Target sequence: MTTMREWSEEHPNHRVLDRELITTRTQIDPRVEQSPPAPSPVLEIANVMVHLYKDAFGRGPTRTRAQFAGPDTLVVLLEDMMTVPERRLVALGEHRRVRTHRLFLQLATEDAKRSEVERILERRVLASVTGTDPRHDLATEVFQLEPRPSGRLGGESV

Starting binder sequence: DDDDDDDDDDDDDDERKRRFARLFMKDALFLLKLYEKSTDEEDKEAIIELFKQSNKAWVVVMGKKNPKPLSVEEFKKKVEEIEEEEQ

Co-folded model of the target and the binder:
């Protein structure tokens, strides 16, 4: 405990760091870090969505986020996922056609997306909605989940 | 009682497949028009890749037993036919 605390010259002294303890990394208690070594479920869902989009469209989004909106709704935002031909069509004013193309392919991946969300969250998906805004290179997946029994410290509420 | 009607996923499976088949053909037509409008050869190659992805989606939704309405070779042939008509 006194290993790094001895900062200055003398001794008795300095907490150079509200218990920082010094190296920023060593401030982090390794035992705490070991407790949840795996990514959070929402981070895992975001990563899986990148892969599903890459498999379906040939290119995955470069920015993807997943978060809950209330206890039973999961929202995923996917950005920068348009392909070169799709961006070309948007530049030609055909963004509505691009949206229709994406809807078609998203219907083909619907079961895979649902299955991965159910696997990761261990909850049923009761309904899902997919939206795409080609002009802004944005897609969203919204999943309505079965309610959890109340009173649980739900692992997803972080 | 009308339970039958709003039914369900399984009885609606044939209807889902019919809707998907219509969307597949709309998607194929859209990709043909995009291919024809493209002057960049890399864009043309990417459009073929998009059509190949549509063919993969067909197998996922329709199953291997249902033949695709349009193969990659047939898609390219239709593009040639459209280009010849516009000459």
């Amino acid at each position: 405990m006194t290993t790094m605390r001895e900062w200055s010259e003398e001794h008795p002294n300095h907490r150079v760091l509200d218990r920082e303890l010094i190296t920023t990394r060593t401030q982090i208690d390794p035992r705490v870090e070991q407790s949840p070594p795996a990514p959070s479920p929402v981070l895992e869902i975001a990563n899986v969505m990148v892969h599903l989009y890459k498999d379906a469209f040939g290119r995955g989004p470069t920015r993807t986020r997943a978060q809950f909106a209330g206890p039973d709704t999961l929202v995923v935002l996917l950005e920068d996922m348009m392909t070169v031909p799709e961006r070309r069509l948007v530049a030609l004013g055909e963004h509505r056609r691009v949206r229709t193309h994406r809807l078609f392919l998203q219907l083909a991946t619907e079961d895979a997306k649902r299955s991965e969300v159910e696997r990761i969250l261990e909850r049923r998906v009761l309904a899902s909605v997919t939206g795409t805004d080609p002009r802004h290179d944005l897609a969203t997946e919204v999943f309505q989940l079965e309610p959890r029994p109340s009173g649980r410290l739900g692992g997803e509420s972080v | 009682d009308d339970d039958d009607d709003d039914d369900d996923d399984d009885d609606d499976d044939d209807e889902r497949k019919r809707r998907f088949a219509r969307l597949f053909m709309k998607d194929a037509l859209f990709l043909l028009k995009l291919y024809e409008k493209s002057t960049d050869e890399e864009d043309k190659e990417a459009i073929i890749e998009l059509f190949k992805q549509s063919n993969k989606a067909w197998v996922v939704v329709m199953g291997k037993k249902n033949p695709k309405p349009l193969s990659v070779e047939e898609f390219k042939k239709k593009v040639e036919e459209i280009e010849e008509e516009e000459q």

The target was a DUF2294 family protein from a Solirubrobacterales bacterium, and the binder an 87-residue minibinder. The site was a helical surface on the target, with hydrophobic Phe57, Pro85, Leu89, Phe104 and Ala108 set among polar Arg88, Glu94, Arg97 and His101. Two binder helices met it, the first running through positions 20 to 37 and the second through 43 to 61.

All structures and binding outcomes here were computed predictions, not experimental measurements. Each variant was compared with the reference, the best design up to that point, which was initially the starting binder.

The variant I47L with S54Q ranked lower. In the second helix, binder Ile47 had made no lasting contact, while Ser54 lay against target Phe104. Glutamine may have been too long for that space, but the variant could not be placed reliably on the target, leaving the cause open.

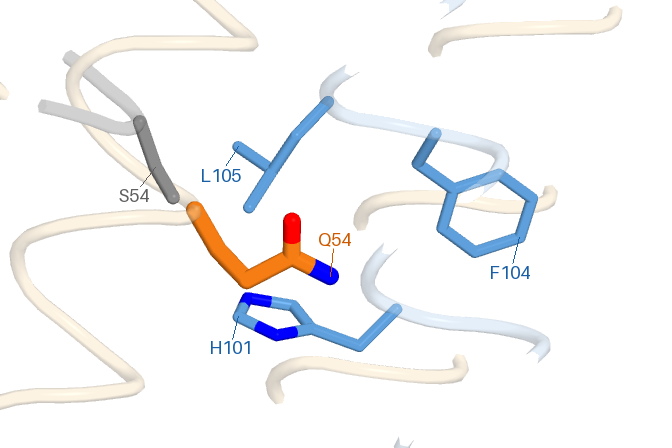
S54Q near target His101, Phe104 and Leu105, with the old side chain gray, the new one orange and target residues blue. Each close-up shows one of several predicted models, with close polar atoms joined by dashes; only those that persist from model to model count as bonds in the text.

L34A with Q53N was disfavored by the calculation. Binder Leu34 had rested on target Leu89, and binder Gln53 had lain against target Phe57 and hydrogen-bonded to its backbone. Both mutations shortened a side chain, perhaps putting those partners out of reach, though the new binding geometry was uncertain.

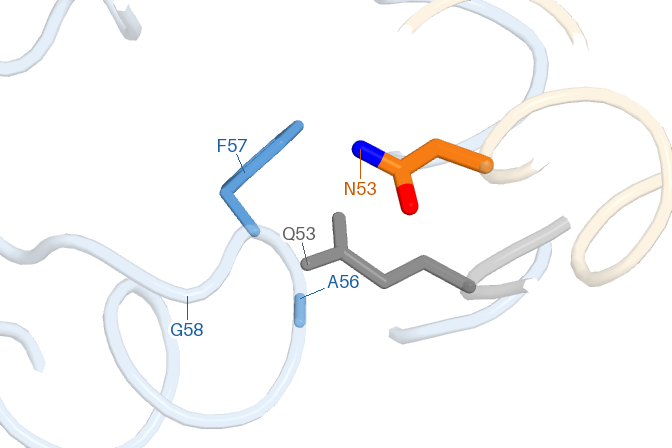
Q53N beside target Ala56, Phe57 and Gly58.

D27I together with L31T ranked far lower. Binder Asp27 had hydrogen-bonded to target His101 and touched Phe104, whereas binder Leu31 only grazed His101. Isoleucine cannot make that side-chain bond, and both new residues are beta-branched, which helices tend to dislike. With no dependable model of the complex, these remained guesses.

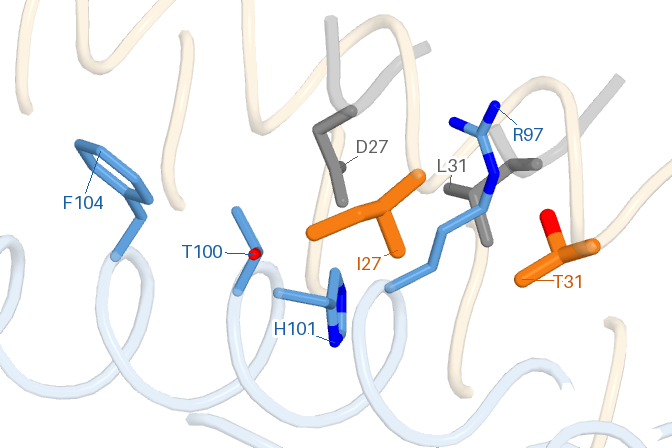
D27I and L31T with target Arg97, Thr100, His101 and Phe104.

Predicted affinity increased with D27E and N66K. Binder Glu27, one carbon longer than aspartate, traded the hydrogen bond for a salt bridge to target Arg97 and lay against Thr100, His101 and Phe104. Binder loop position 66 had no stable contact either way, so the longer reach at 27 was the likelier explanation. Although binder Lys37 lost its salt bridge to target Glu94, this variant became the reference.

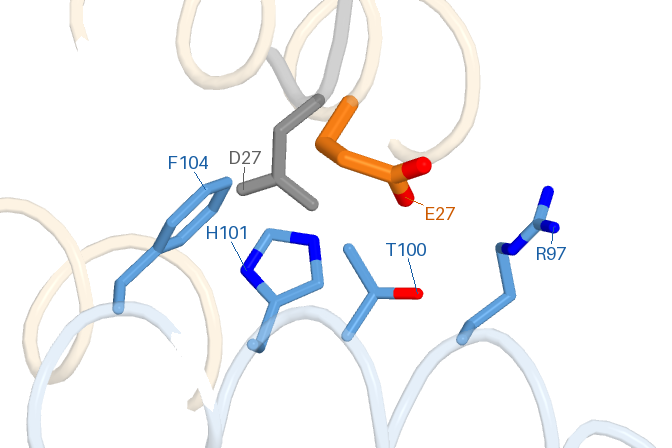
D27E with target Arg97, Thr100, His101 and Phe104, the old binder overlaid on the new pose.

R16P with E42Y was predicted to be harmless, ranking about level with the reference. Proline gave up binder Arg16's faint contacts with target Leu107, Glu110 and Asp111. Binder Tyr42 still leaned on target Arg88 but lacked the glutamate's salt bridge, suggesting that this charge pair was dispensable. Neither mutation was kept.

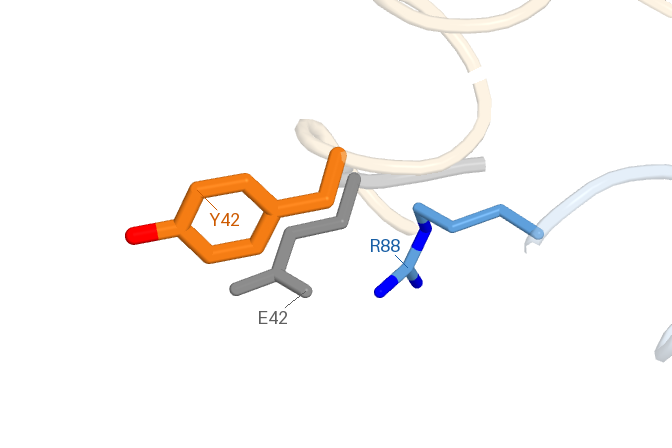
E42Y next to target Arg88.

F30W with L50V was strongly favored by the calculation. Binder Phe30 had rested only on target Arg97; the larger tryptophan also covered Leu89, Val98 and His101 and hydrogen-bonded to Glu94, something phenylalanine's ring cannot do. Opposite it, binder Val50 kept leucine's contacts with target Leu89 and His101, added Pro85 and Glu86, and made a backbone hydrogen bond to His101. The smaller residue may have made room for the larger. Both entered the reference.

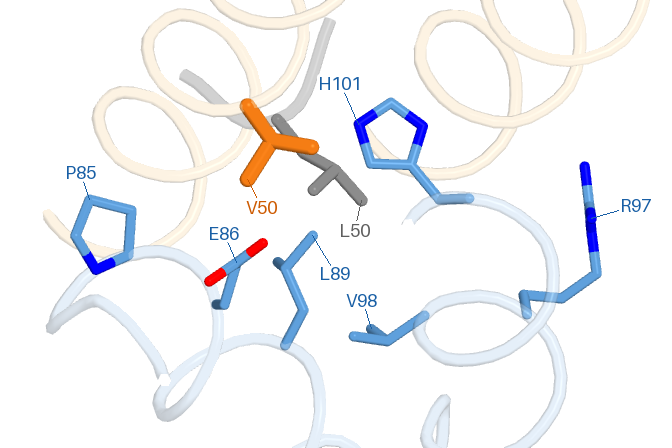
L50V among target Pro85, Glu86, Leu89, Arg97, Val98 and His101.

W30Q with L34E was predicted to destabilize the complex greatly. Binder Gln30 merely brushed target Arg97, abandoning the broad surface under tryptophan. Binder Glu34 formed a salt bridge with Arg97, but gave up leucine's packing on target Leu89 and Glu94 and brought its negative charge close to the latter. Lost hydrophobic contact and repulsion plausibly outweighed the new attraction.

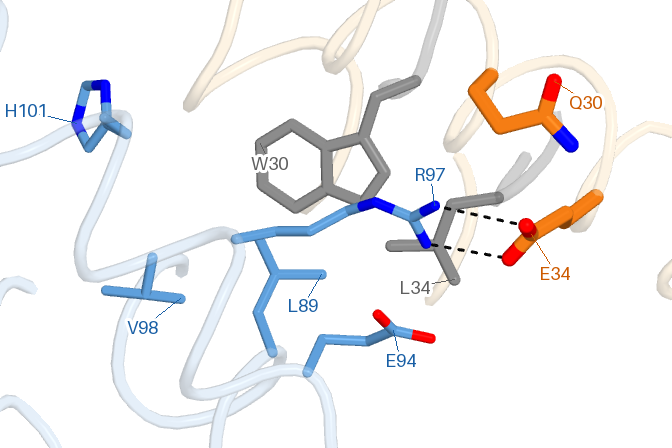
W30Q and L34E with target Leu89, Glu94, Arg97, Val98 and His101.

Pairing E27I with W30Q also ranked much lower. Binder Ile27 lay against target Thr100, His101 and Phe104, without glutamate's salt bridge to Arg97 or the hydrogen bond it made to His101 in this reference. Binder Gln30 retained only Arg97. Two large drops sharing W30Q pointed toward the tryptophan's importance, without isolating it.

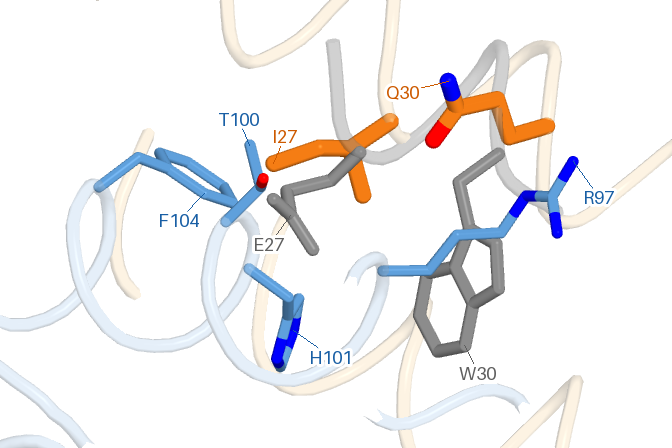
E27I and W30Q with target Arg97, Thr100, His101 and Phe104, the old binder superimposed on the new pose.

Predicted affinity decreased sharply with E27F and V61F. Binder Phe27 contacted only target His101, losing glutamate's polar bonds, while binder Phe61 replaced valine against target Ala108. Elsewhere, binder Phe24 left target Phe104, Leu34 left Leu89, and Trp30 lost its bond to Glu94. Added bulk at either position could have shifted the first helix.

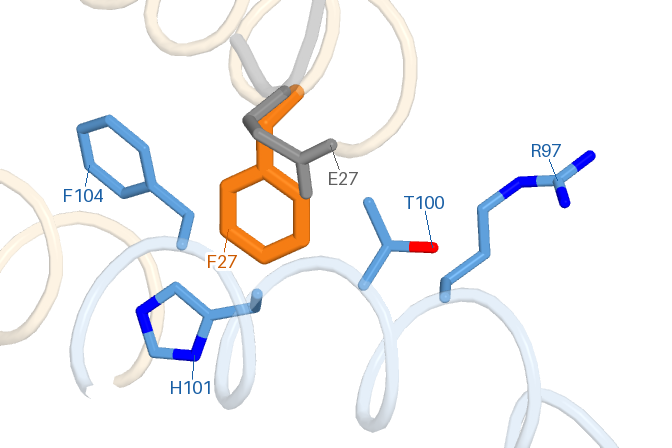
E27F with target Arg97, Thr100, His101 and Phe104.

F24S with Q53I was predicted to be very harmful. Binder Ser24 still touched target Phe104, but offered much less surface than an aromatic ring. Binder Ile53 packed against target Phe57 and Leu105, yet could not reproduce glutamine's hydrogen bonds to Glu86, His101 and the Phe57 backbone. Either loss could have mattered.

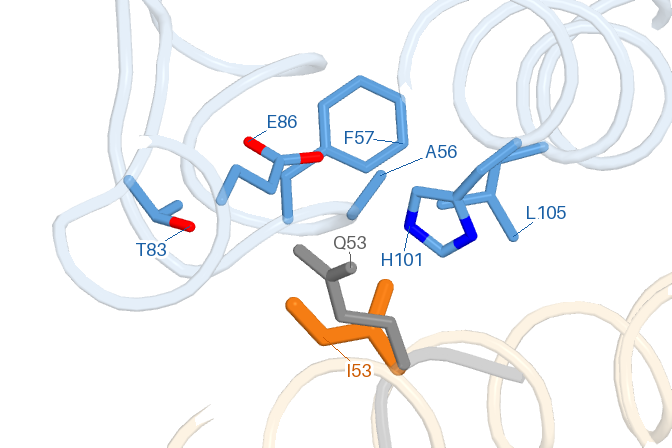
Q53I amid target Ala56, Phe57, Thr83, Glu86, His101 and Leu105.

The calculation heavily disfavored D43N with S54H. Neutral Asn43 on the binder stayed against target Leu92 but lost aspartate's salt bridge to Arg88. Binder His54 only skimmed target His101, where serine had lightly touched His101, Phe104 and Leu105. Binder Glu27 also lost its bond to His101, so both the missing charge and crowding were possible causes.

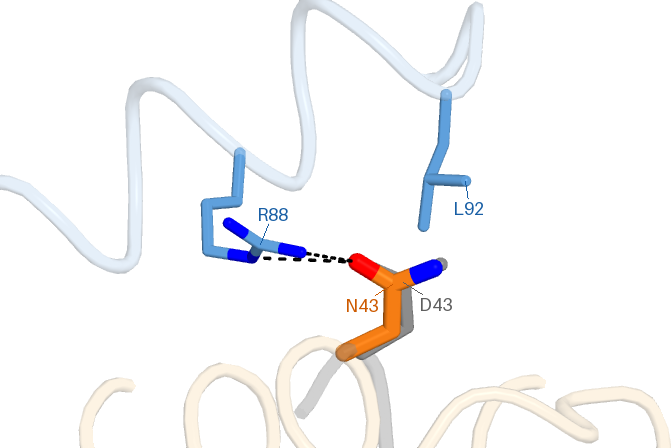
D43N beside target Arg88 and Leu92.

L23P with K56L ranked far below the reference, and its placement on the target was unreliable. Binder Leu23 had packed against target Phe104, and binder Lys56 had hydrogen-bonded to the backbone of target Asp55. Proline lacks the backbone NH that a helix needs and may have distorted the first helix, while leucine has no polar tip to replace lysine's.

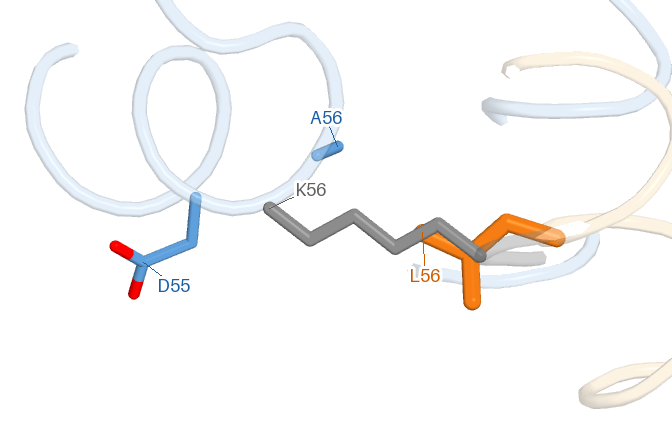
K56L near target Asp55 and Ala56.

F20N with A46V was strongly disfavored as well. Binder Phe20 had covered target Phe104 and Leu107, a greasy patch poorly suited to asparagine. Binder Ala46 had sat against target Pro85 and Arg88, where valine might not fit. No trustworthy arrangement emerged to check either idea.

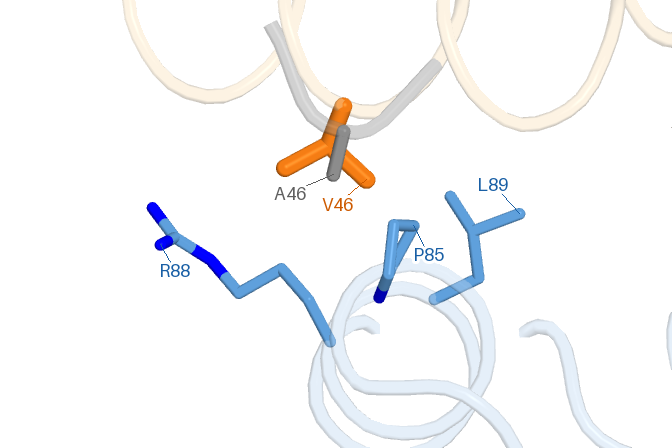
A46V with target Pro85, Arg88 and Leu89.

F24L with L34F brought a large fall in predicted affinity. Binder Leu24 still met target Phe104, but binder Phe34 kept only Glu94 and lost Leu89. Nearby, binder Trp30 lost both its Leu89 contact and its Glu94 hydrogen bond. Staying hydrophobic was apparently not enough, and shape seemed to matter too.

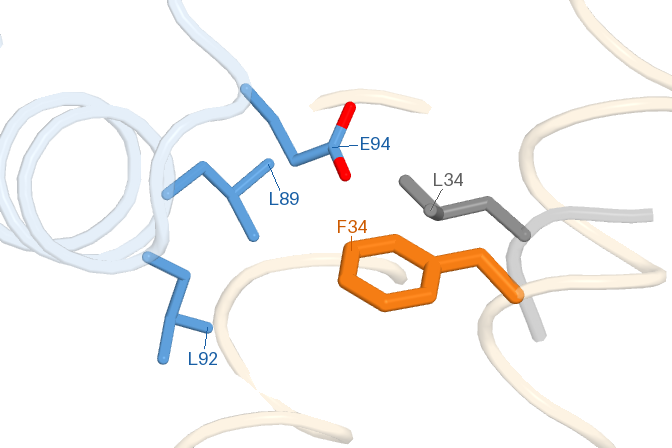
L34F with target Leu89, Leu92 and Glu94, the old binder overlaid on the new pose.

E27F with K68P was predicted to stabilize the complex, and became the reference. Binder Phe27 gave up glutamate's bonds to target Arg97 and His101 but this time spread over Thr100, His101 and Phe104. Binder Ser54 gained a hydrogen bond to His101, and binder Ala57 reached target Leu105. Binder position 68 had no persistent contact before or after, though proline may have stiffened its loop. The contrast with the earlier E27F variant cast suspicion on V61F and suggested that position 27 did not need a charge.

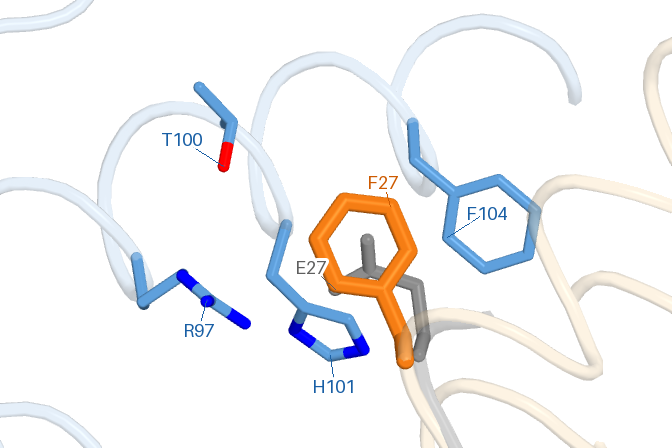
E27F alongside target Arg97, Thr100, His101 and Phe104.

D4L with Q53T ranked lower. Binder position 4 stayed clear of the target. Binder Thr53 kept contact with target Phe57 and Leu105 and added His101, but lost the hydrogen bond to the Phe57 backbone, probably because threonine was too short. Binder Trp30 also lost its hold on target Leu89 and Glu94.

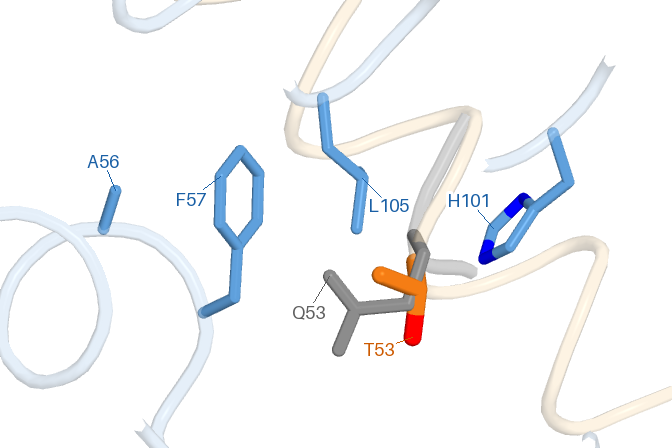
Q53T with target Ala56, Phe57, His101 and Leu105.

The best design was therefore the E27F and K68P variant, which also carried F30W, L50V and N66K. It ranked far above the start, with a confidently predicted interface.

Final binder sequence: DDDDDDDDDDDDDDERKRRFARLFMKFALWLLKLYEKSTDEEDKEAIIEVFKQSNKAWVVVMGKKKPPPLSVEEFKKKVEEIEEEEQ

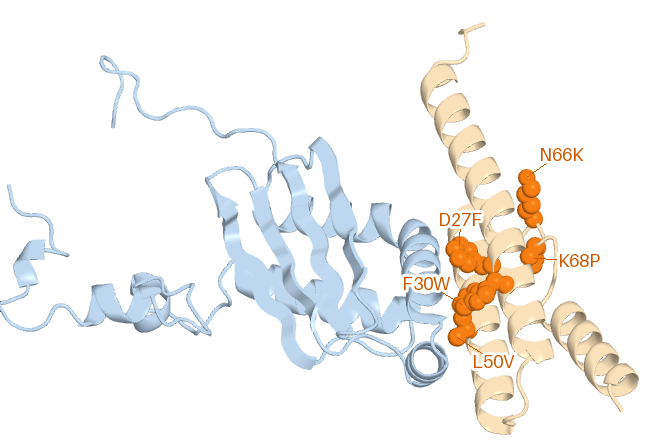
The whole final complex, with the target pale blue, the binder pale orange and side chains differing from the start as orange spheres.

Because mutations came in pairs, preferences at single positions remained inferences. On the binder's first helix, the predictions favored hydrophobic Phe20, Leu23, Phe24 and Phe27 around target Phe104, with glutamate a workable alternative at 27. They favored tryptophan at 30, spanning target Leu89, Arg97, Val98 and His101 while bonding to Glu94, with leucine beside it at 34.

On the second helix, they favored an acid at 43 for target Arg88, compact Ala46 and Val50 against target Pro85, and a glutamine at 53 long enough to bond to the target's Phe57 backbone. Small Ser54 suited target His101, and Val61 suited target Ala108. The calculations argued against proline at 23, small polar replacements for the aromatic residues, an acid at 34 near target Glu94, and extra bulk at 34, 46, 54 or 61.